A methionine on a target helix lay at the heart of this site, with a phenylalanine nearby and a strand bearing leucine and isoleucine alongside. Around these greasy side chains ran a more polar rim of glutamates, lysines and a loop. The target was a quinol monooxygenase from Bacillota, possibly just one domain of it, and the binder was a nanobody of 112 residues.

The target sequence: MIKIVAKNYVKADKVKDYIELAKKLVIATNDKDAGCVHYQLYQDTKDPQVLTFLEEWESEEHLKQHMEAEHFKEMVPALSKFQEKPGELNIYRVAE

The starting nanobody: EVQLVESGGGLVQAGGSLRLSCVASGIIISNDLMAWYRQPPGNERDWVATILLKILAYADSVKGRFTVSRDNAKNTLYLQMNSLEPEDTATYYCWDNQSNIWGQGTLVTVSS

The predicted pose of the binder on its target:
Amino acid sequence: MIKIVAKNYVKADKVKDYIELAKKLVIATNDKDAGCVHYQLYQDTKDPQVLTFLEEWESEEHLKQHMEAEHFKEMVPALSKFQEKPGELNIYRVAE
Amino acid sequence: EVQLVESGGGLVQAGGSLRLSCVASGIIISNDLMAWYRQPPGNERDWVATILLKILAYADSVKGRFTVSRDNAKNTLYLQMNSLEPEDTATYYCWDNQSNIWGQGTLVTVSS
């Protein structure tokens, strides 16, 4: 079980466009990618420019397959163009 | 001022090897999703390989021949290219997802 928190700082005038493209990625990932336990875009309740993917994958192999998928390879770089500053990527395993 | 600088390109005979480097400054890349892309002459930019932590993903055309790696102490991403073919001729770019920064590219020419 791998948890990912991918926090993005989106340009103010691009928030709507970012959400529209990100929703397509969310749909494609949930429809096509084996081992996807949770994959959703969330908007910060205090700062509408902060858009965060919360993801949960059964294994590293499933995450690898996600990164090889056409929807990932096309949409992830396209989404990064909307950022006003570098995002933050944090990756977690269950603490035991 | 985040910057990525590729090096290591050049002219090589088919069957040969090259190692590309991508040195990052202004960010720490150790946990970033990073990738290599290539743009063959007159063609669109194609994905080559991606690294996230120890997870490595490759385009089918380069599997078994190319290896992506990262040296955190040097803040550097590498692409080891073995058994090069003329079809590998391209400008190679590194990309950091978190910053959306691309390098300027390094040209690889593979002669037959």

Structures and outcomes alike were computed rather than measured, with each edit's effect inferred from how a prediction rated the interface. Numbering runs sequentially along each chain and follows no antibody scheme.

In the starting model, the binder's CDR2 lay against the target's Met67, its helical neighbours and Ile91, while CDR3 reached the target from Val76 to Leu89. Binder Leu33 in CDR1 rested on target Phe72, and framework Trp47 on target Glu68 and Lys73. Each mutant was made from, and compared with, the best design so far, the incumbent.

## Mutant 1: N31V

N31V, in CDR1, was predicted to weaken binding. The binder's Asn31 had only grazed target Leu89, and valine did no more. Meanwhile, in CDR3, Gln98 lost its backbone hydrogen bond to target Gln83, and Asn100 lost its bond to the backbone of target Ser80. The cost may therefore have been indirect, and the starting design remained the incumbent.

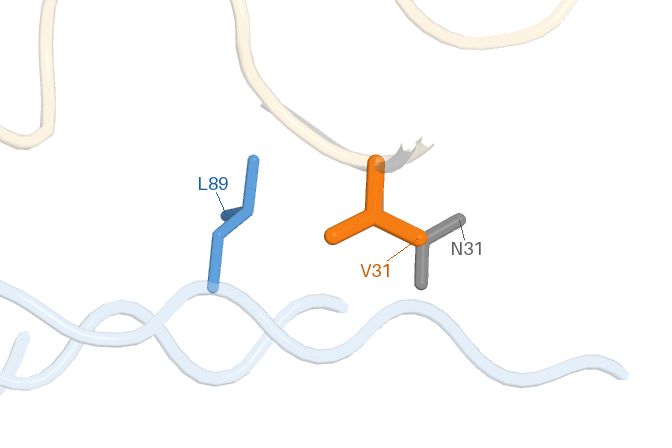
N31V beside target Leu89, with the old side chain in gray, the new one in orange and target residues in blue. Throughout, dashed lines are the polar contacts of just the one model drawn; the description keeps to bonds found in a majority of the models.

## Mutant 2: T50L

With T50L, in CDR2, predicted binding was weaker. Threonine had hardly reached target Met67, whereas leucine packed against both Met67 and Phe72. But binder Trp47 came away from target Glu68, and binder Trp95 from target Val76. The larger side chain may have gained its own contacts by displacing its neighbours. It was not kept.

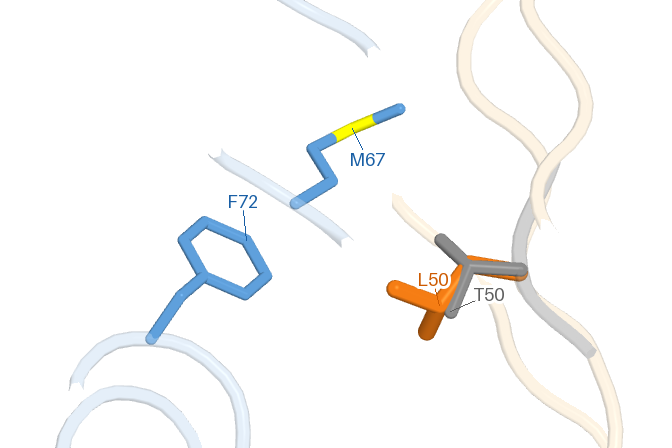
T50L with target Met67 and Phe72.

## Mutant 3: N100L

The CDR3 mutant N100L was predicted to bind far worse. Asparagine had hydrogen-bonded to both the side chain and backbone of target Ser80. Leucine lay against target Ser80, Gln83 and Lys85, but its side chain cannot form such bonds. Binder Gln98 also lost its bond to target Gln83, and binder Ser99 left target Pro86. New contacts from binder Tyr37 and Leu52 did not compensate, suggesting that this polar patch needed a polar partner.

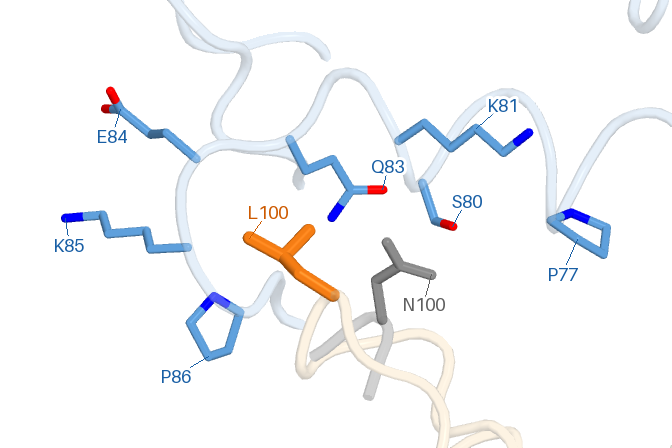
N100L with target Ser80, Lys81, Gln83, Lys85 and their neighbours.

## Mutant 4: D32H

D32H, in CDR1, was predicted to strengthen binding, and it became the incumbent. Aspartate had brushed target Leu89, while histidine made no lasting target contact. Binder Leu52 took over the packing on Leu89 from binder Gln98, and binder Asn100 gained contact with target Lys81 while losing its bond to the Ser80 backbone. Removing a charge near a greasy strand may have helped, but these mixed changes gave no clear explanation.

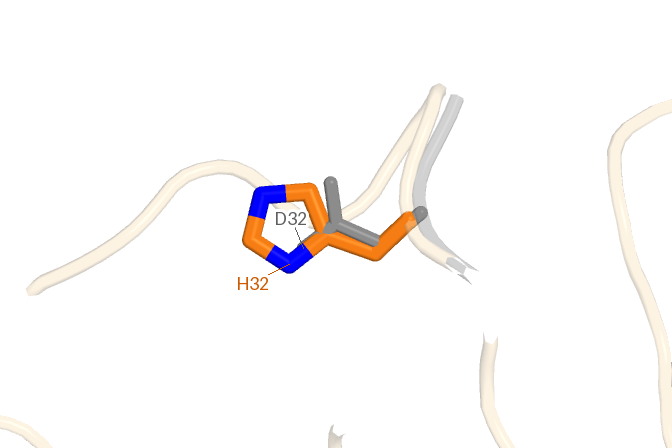
D32H, with no target residue close enough to be drawn.

## Mutant 5: L56Y

L56Y left predicted binding essentially unchanged. At this CDR2 position, leucine and tyrosine both just skimmed target Lys64. The ring apparently had room but nothing useful to rest on, so the D32H design stayed in place.

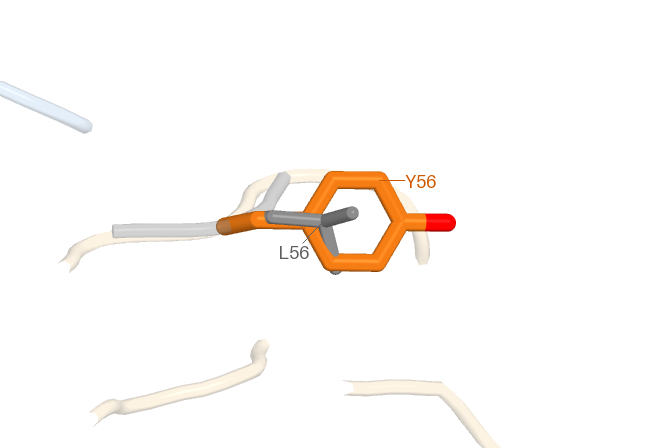
L56Y, shown without target residues because none was close enough.

## Mutant 6: Q98L

Predicted binding was weaker for Q98L, in CDR3. Leucine preserved the hydrogen bonds that the binder's backbone made to target Gln83 and Gly87, and extended its packing to target Glu88 and Leu89. However, binder Asn100 lost its bond to target Ser80 and its contact with Lys81, and binder Asn97 bonded to Ser80 instead. That rearrangement of the loop may have outweighed the added packing, and glutamine stayed.

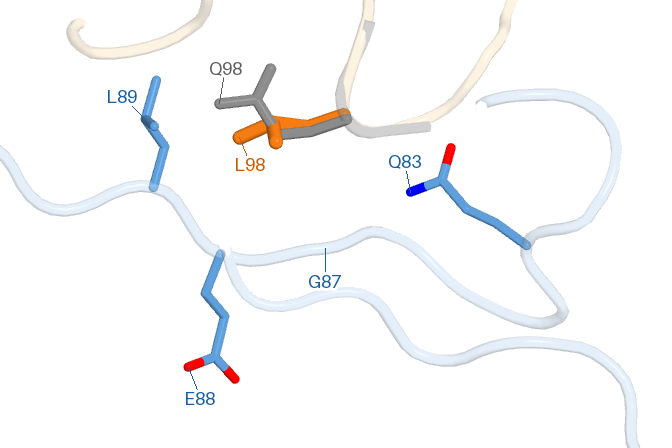
Q98L with target Gln83, Gly87, Glu88 and Leu89.

## Mutant 7: N97Y

One position earlier in CDR3, N97Y was predicted to weaken binding. Asparagine had made only glancing contact with target Val76, Ser80 and Gln83. Tyrosine packed against Val76 and reached a hydrogen bond with target Asn8. Yet binder Asn100 traded its bond to the Ser80 side chain for one to the backbone, and left target Lys81. Making room for the ring plausibly disturbed that arrangement, and the edit was dropped.

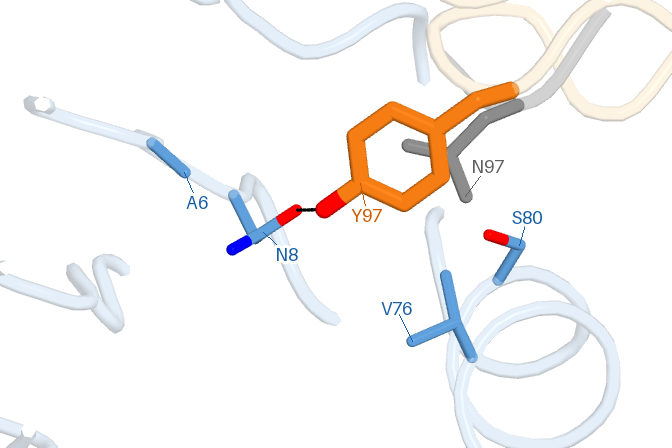
N97Y with target Ala6, Asn8, Val76 and Ser80.

## Mutant 8: I55L

The CDR2 mutant I55L was predicted to bind worse. Isoleucine had nestled against Glu60, Leu63, Lys64 and Met67 on the target's helix, and leucine lost the Lys64 contact. Binder Lys63 also moved away from the like charge of target Lys64, but that did not rescue the mutant. Since leucine and isoleucine are isomers, the position of the branch probably mattered.

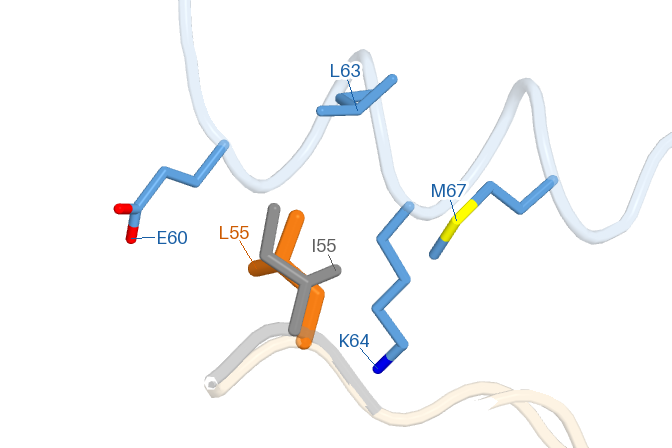
I55L with target Glu60, Leu63, Lys64 and Met67.

## Mutant 9: K54E

K54E made no appreciable difference to predicted binding. Neither lysine nor glutamate held a steady target contact from this CDR2 position, which probably explains why even a charge reversal was tolerated. The incumbent kept its lysine.

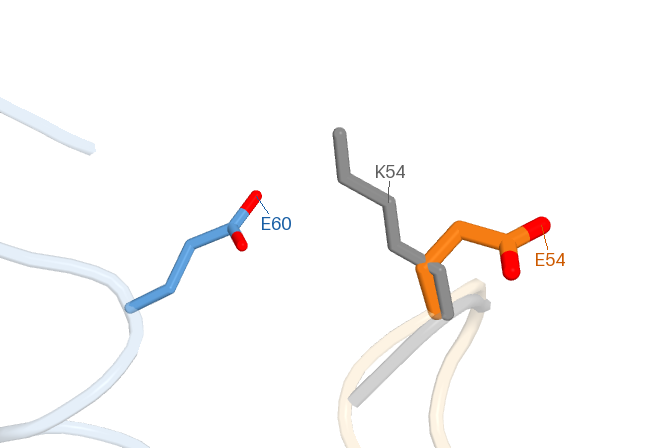
K54E with target Glu60.

## Mutant 10: L52Y

L52Y, also in CDR2, was predicted to weaken binding greatly. Leucine had bridged the target's helical Met67 and the strand residues Leu89 and Ile91. Tyrosine stayed on the strand and hydrogen-bonded to its backbone, but gave up Met67. Binder Leu33, Thr50 and Gln98 all gained packing, to no avail. The likeliest reading was that a rigid ring fitted poorly between helix and strand, so leucine stayed.

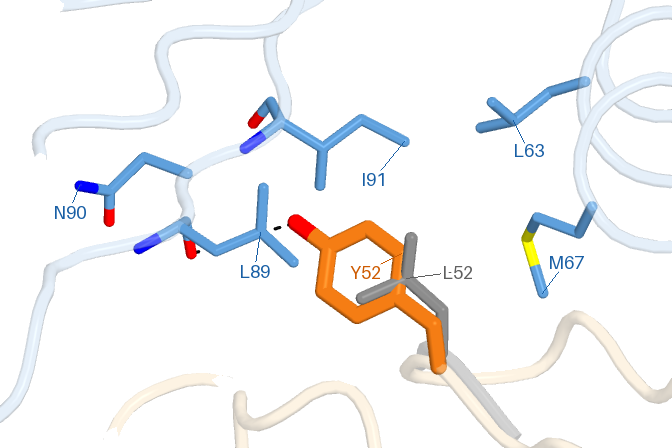
L52Y with target Leu63, Met67, Leu89, Asn90 and Ile91.

## Mutant 11: I55Y

With I55Y, predicted binding was much weaker. Tyrosine retained the target's Glu60 and Leu63, but exchanged Lys64 and Met67 for the strand residues Ile2 and Ile91. Both replacements at binder position 55 had thus lost Lys64, and the one that also lost Met67 fared worse. Isoleucine's shape seemed particularly suited to this helix face.

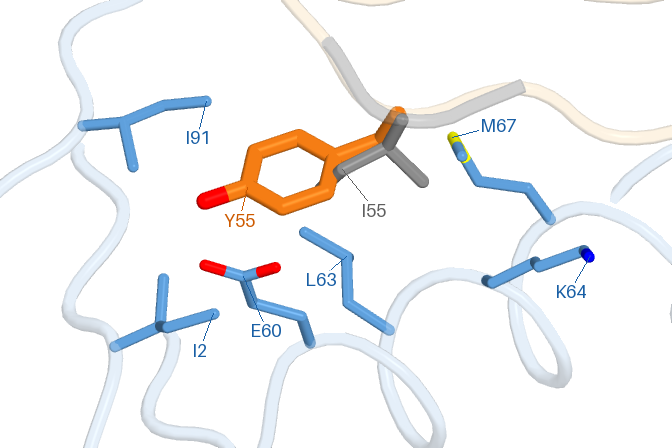
I55Y with target Ile2, Glu60, Leu63, Lys64, Met67 and Ile91.

## Mutant 12: L53D

The CDR2 mutant L53D was predicted to bind better, and it joined D32H in the incumbent. Aspartate packed against target Ile91 just as leucine had, so the contacts alone did not account for the gain. The target's Arg93 lay nearby, however, and a negative charge may have suited that edge of the site, although no salt bridge appeared in this comparison.

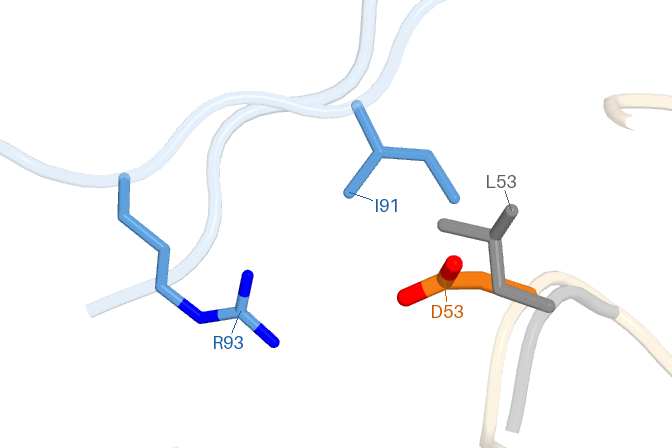
L53D with target Ile91 and Arg93.

## Mutant 13: I28T

Predicted binding was about the same after I28T. Neither side chain at this CDR1 position engaged the target consistently, so the interface had little reason to prefer one. The edit was not carried forward.

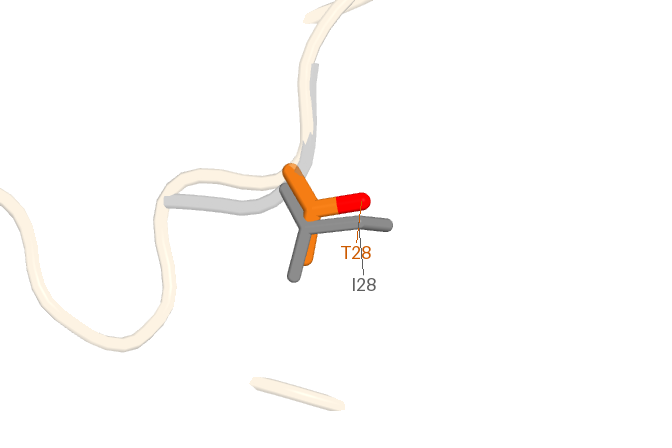
I28T, with no target residue near enough to show.

## Mutant 14: A57K

A57K, in CDR2, was predicted to weaken binding severely. Alanine had sat snugly against target Met67 and Glu68. With lysine, the complex could not be placed with confidence, so no new contacts could be trusted. Pairing with Glu68 might look attractive, but there was probably too little room for so long a side chain. Alanine was retained.

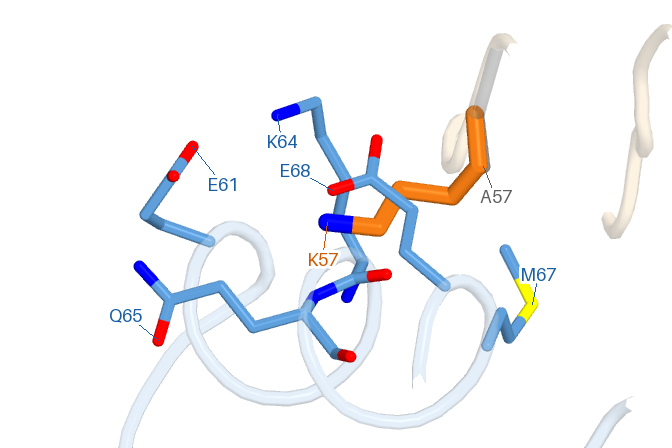
A57K laid onto the earlier design's pose, with target Glu61, Lys64, Gln65, Met67 and Glu68.

## Mutant 15: L52F

L52F was predicted to bind far worse. Phenylalanine kept leucine's contacts with target Met67, Leu89 and Ile91, and added Ile4 and Leu63. Binder Leu33 and Gln98 gained target Leu89, while binder Asn100 left target Lys81. This fuller packing did not explain the outcome. It did suggest that neither tyrosine's hydroxyl nor its loss of Met67 had been the whole problem, leaving aromatic bulk as the shared suspect. Leucine stayed again.

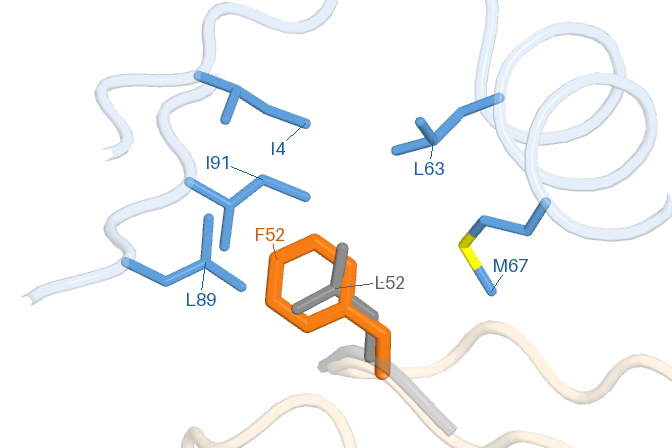
L52F with target Ile4, Leu63, Met67, Leu89 and Ile91.

## Mutant 16: N100P

Predicted binding was far weaker with N100P. Proline touched target Ser80 and Gln83, but lost asparagine's hydrogen bond to Ser80 and its contact with Lys81. Binder Ser99 came off target Pro86, and extra packing by binder Trp95 and Gln98 did not make up for it. Proline also restricts the backbone, but the losses it shared with leucine pointed to the Ser80 bond as a support for this loop.

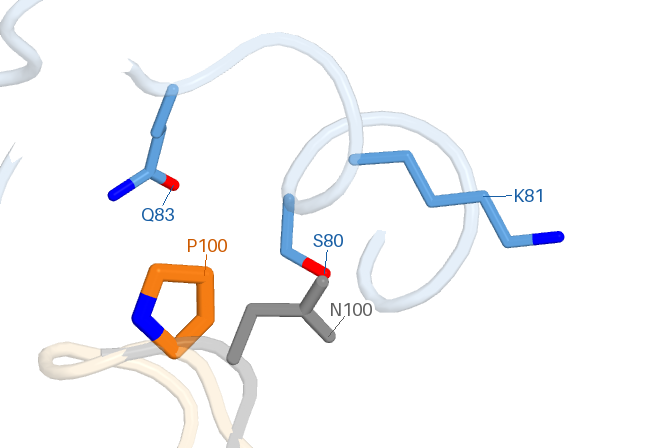
N100P with target Ser80, Lys81 and Gln83.

## Mutant 17: Q98W

Q98W was predicted to weaken binding sharply. Tryptophan spread over target Ala6, Pro86, Gly87 and Leu89, but the backbone-to-backbone hydrogen bond with Gly87 disappeared, as did binder Ser99's contact with Pro86. Like leucine here, it seemed to gain greasy contact at the expense of CDR3's polar bonds. The incumbent stood.

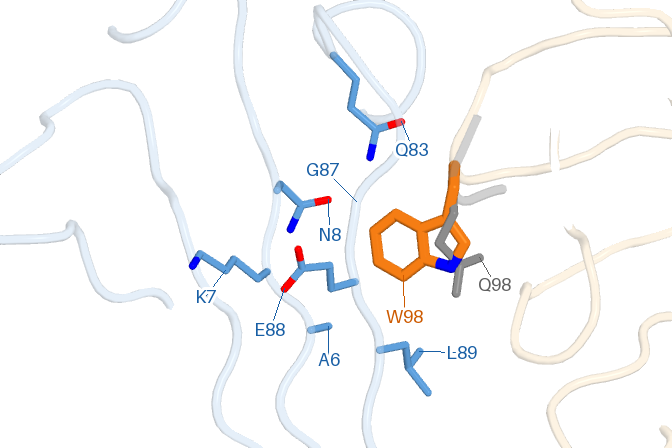
Q98W with target Ala6, Asn8, Gln83, Gly87, Leu89 and their neighbours.

## Mutant 18: L56G

L56G was predicted to strengthen binding, and it entered the incumbent alongside D32H and L53D. Glycine, like leucine, was only marginally in touch with target Lys64. Farther off, binder Ile27 gained target Pro86 and binder Gln98 gained target Leu89, while binder Asn100 left target Lys81. Since tyrosine had been neutral here, side-chain size alone seemed an unlikely explanation. Glycine's backbone freedom may have let CDR2, and with it the whole binder, settle differently.

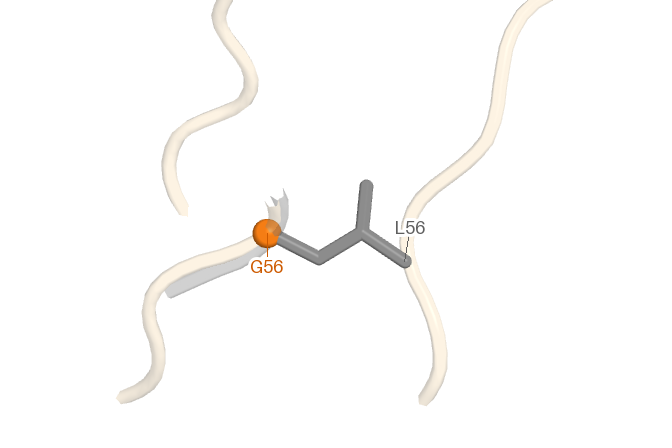
L56G, with no target residue within drawing range.

## Mutant 19: L33F

The CDR1 mutant L33F was predicted to bind worse. Leucine had rested on target Phe72, and phenylalanine reached Met67 and Val76 as well, while binder Gln98 lost its packing on target Leu89. The ring may have crowded an already well-filled centre, and it was not kept.

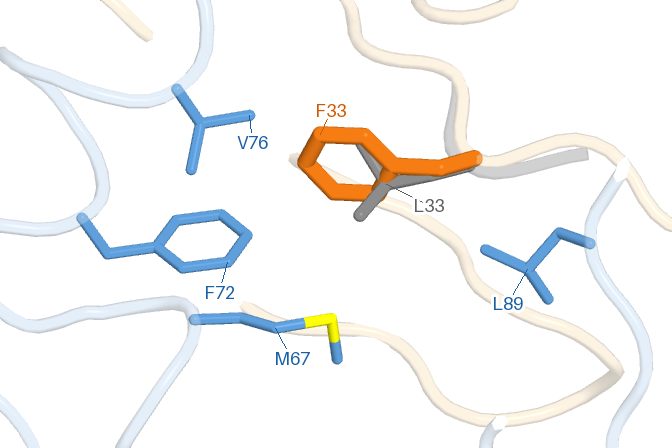
L33F with target Met67, Phe72, Val76 and Leu89.

## The final design

The best design overall was D32H/L53D/L56G. It was predicted to bind far better than the starting nanobody, and its modelled interface was confident.

Its sequence: EVQLVESGGGLVQAGGSLRLSCVASGIIISNHLMAWYRQPPGNERDWVATILDKIGAYADSVKGRFTVSRDNAKNTLYLQMNSLEPEDTATYYCWDNQSNIWGQGTLVTVSS

In this model, binder Asp53 formed a salt bridge with target Arg93, supporting the charge explanation for L53D. Binder Lys63, initially close to the like-charged target Lys64, paired with target Glu68, which also took a hydrogen bond from the backbone of binder Tyr58.

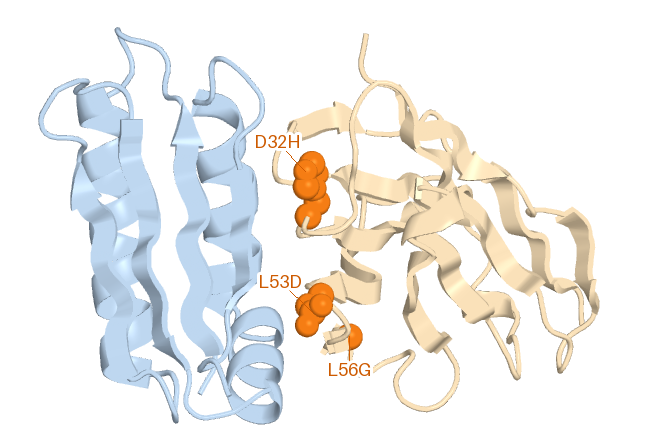
The whole final complex, with the target in pale blue, the binder in pale orange and the side chains that differ from the start as orange spheres.

So what did this target want? At the centre, the predictions favored modest aliphatic side chains on the binder: Leu52 across target Met67, Leu89 and Ile91, Ile55 along the helix from Glu60 to Met67, Leu33 on Phe72, and a small Ala57 against Met67 and Glu68. Binder Trp47 and Trp95 supplied further packing, though neither was varied.

On the rim, they favored polar partners: binder Asn100 bonded to target Ser80, Gln98 with its backbone paired to target Gly87, and an acid at position 53 facing target Arg93. Histidine at binder position 32 and glycine at 56 were also favored, apparently indirectly, while positions 28 and 54 were indifferent to the edits tried.

The predictions argued against aromatic rings at binder positions 33, 52, 55, 97 and 98, leucine at 50 or 55, lysine at 57, and nonpolar replacements at 31, 98 and 100. Many of those edits touched more of the target and still weakened predicted binding. The favored binder kept its compact core and CDR3 hydrogen bonds, and made its gains around the edges.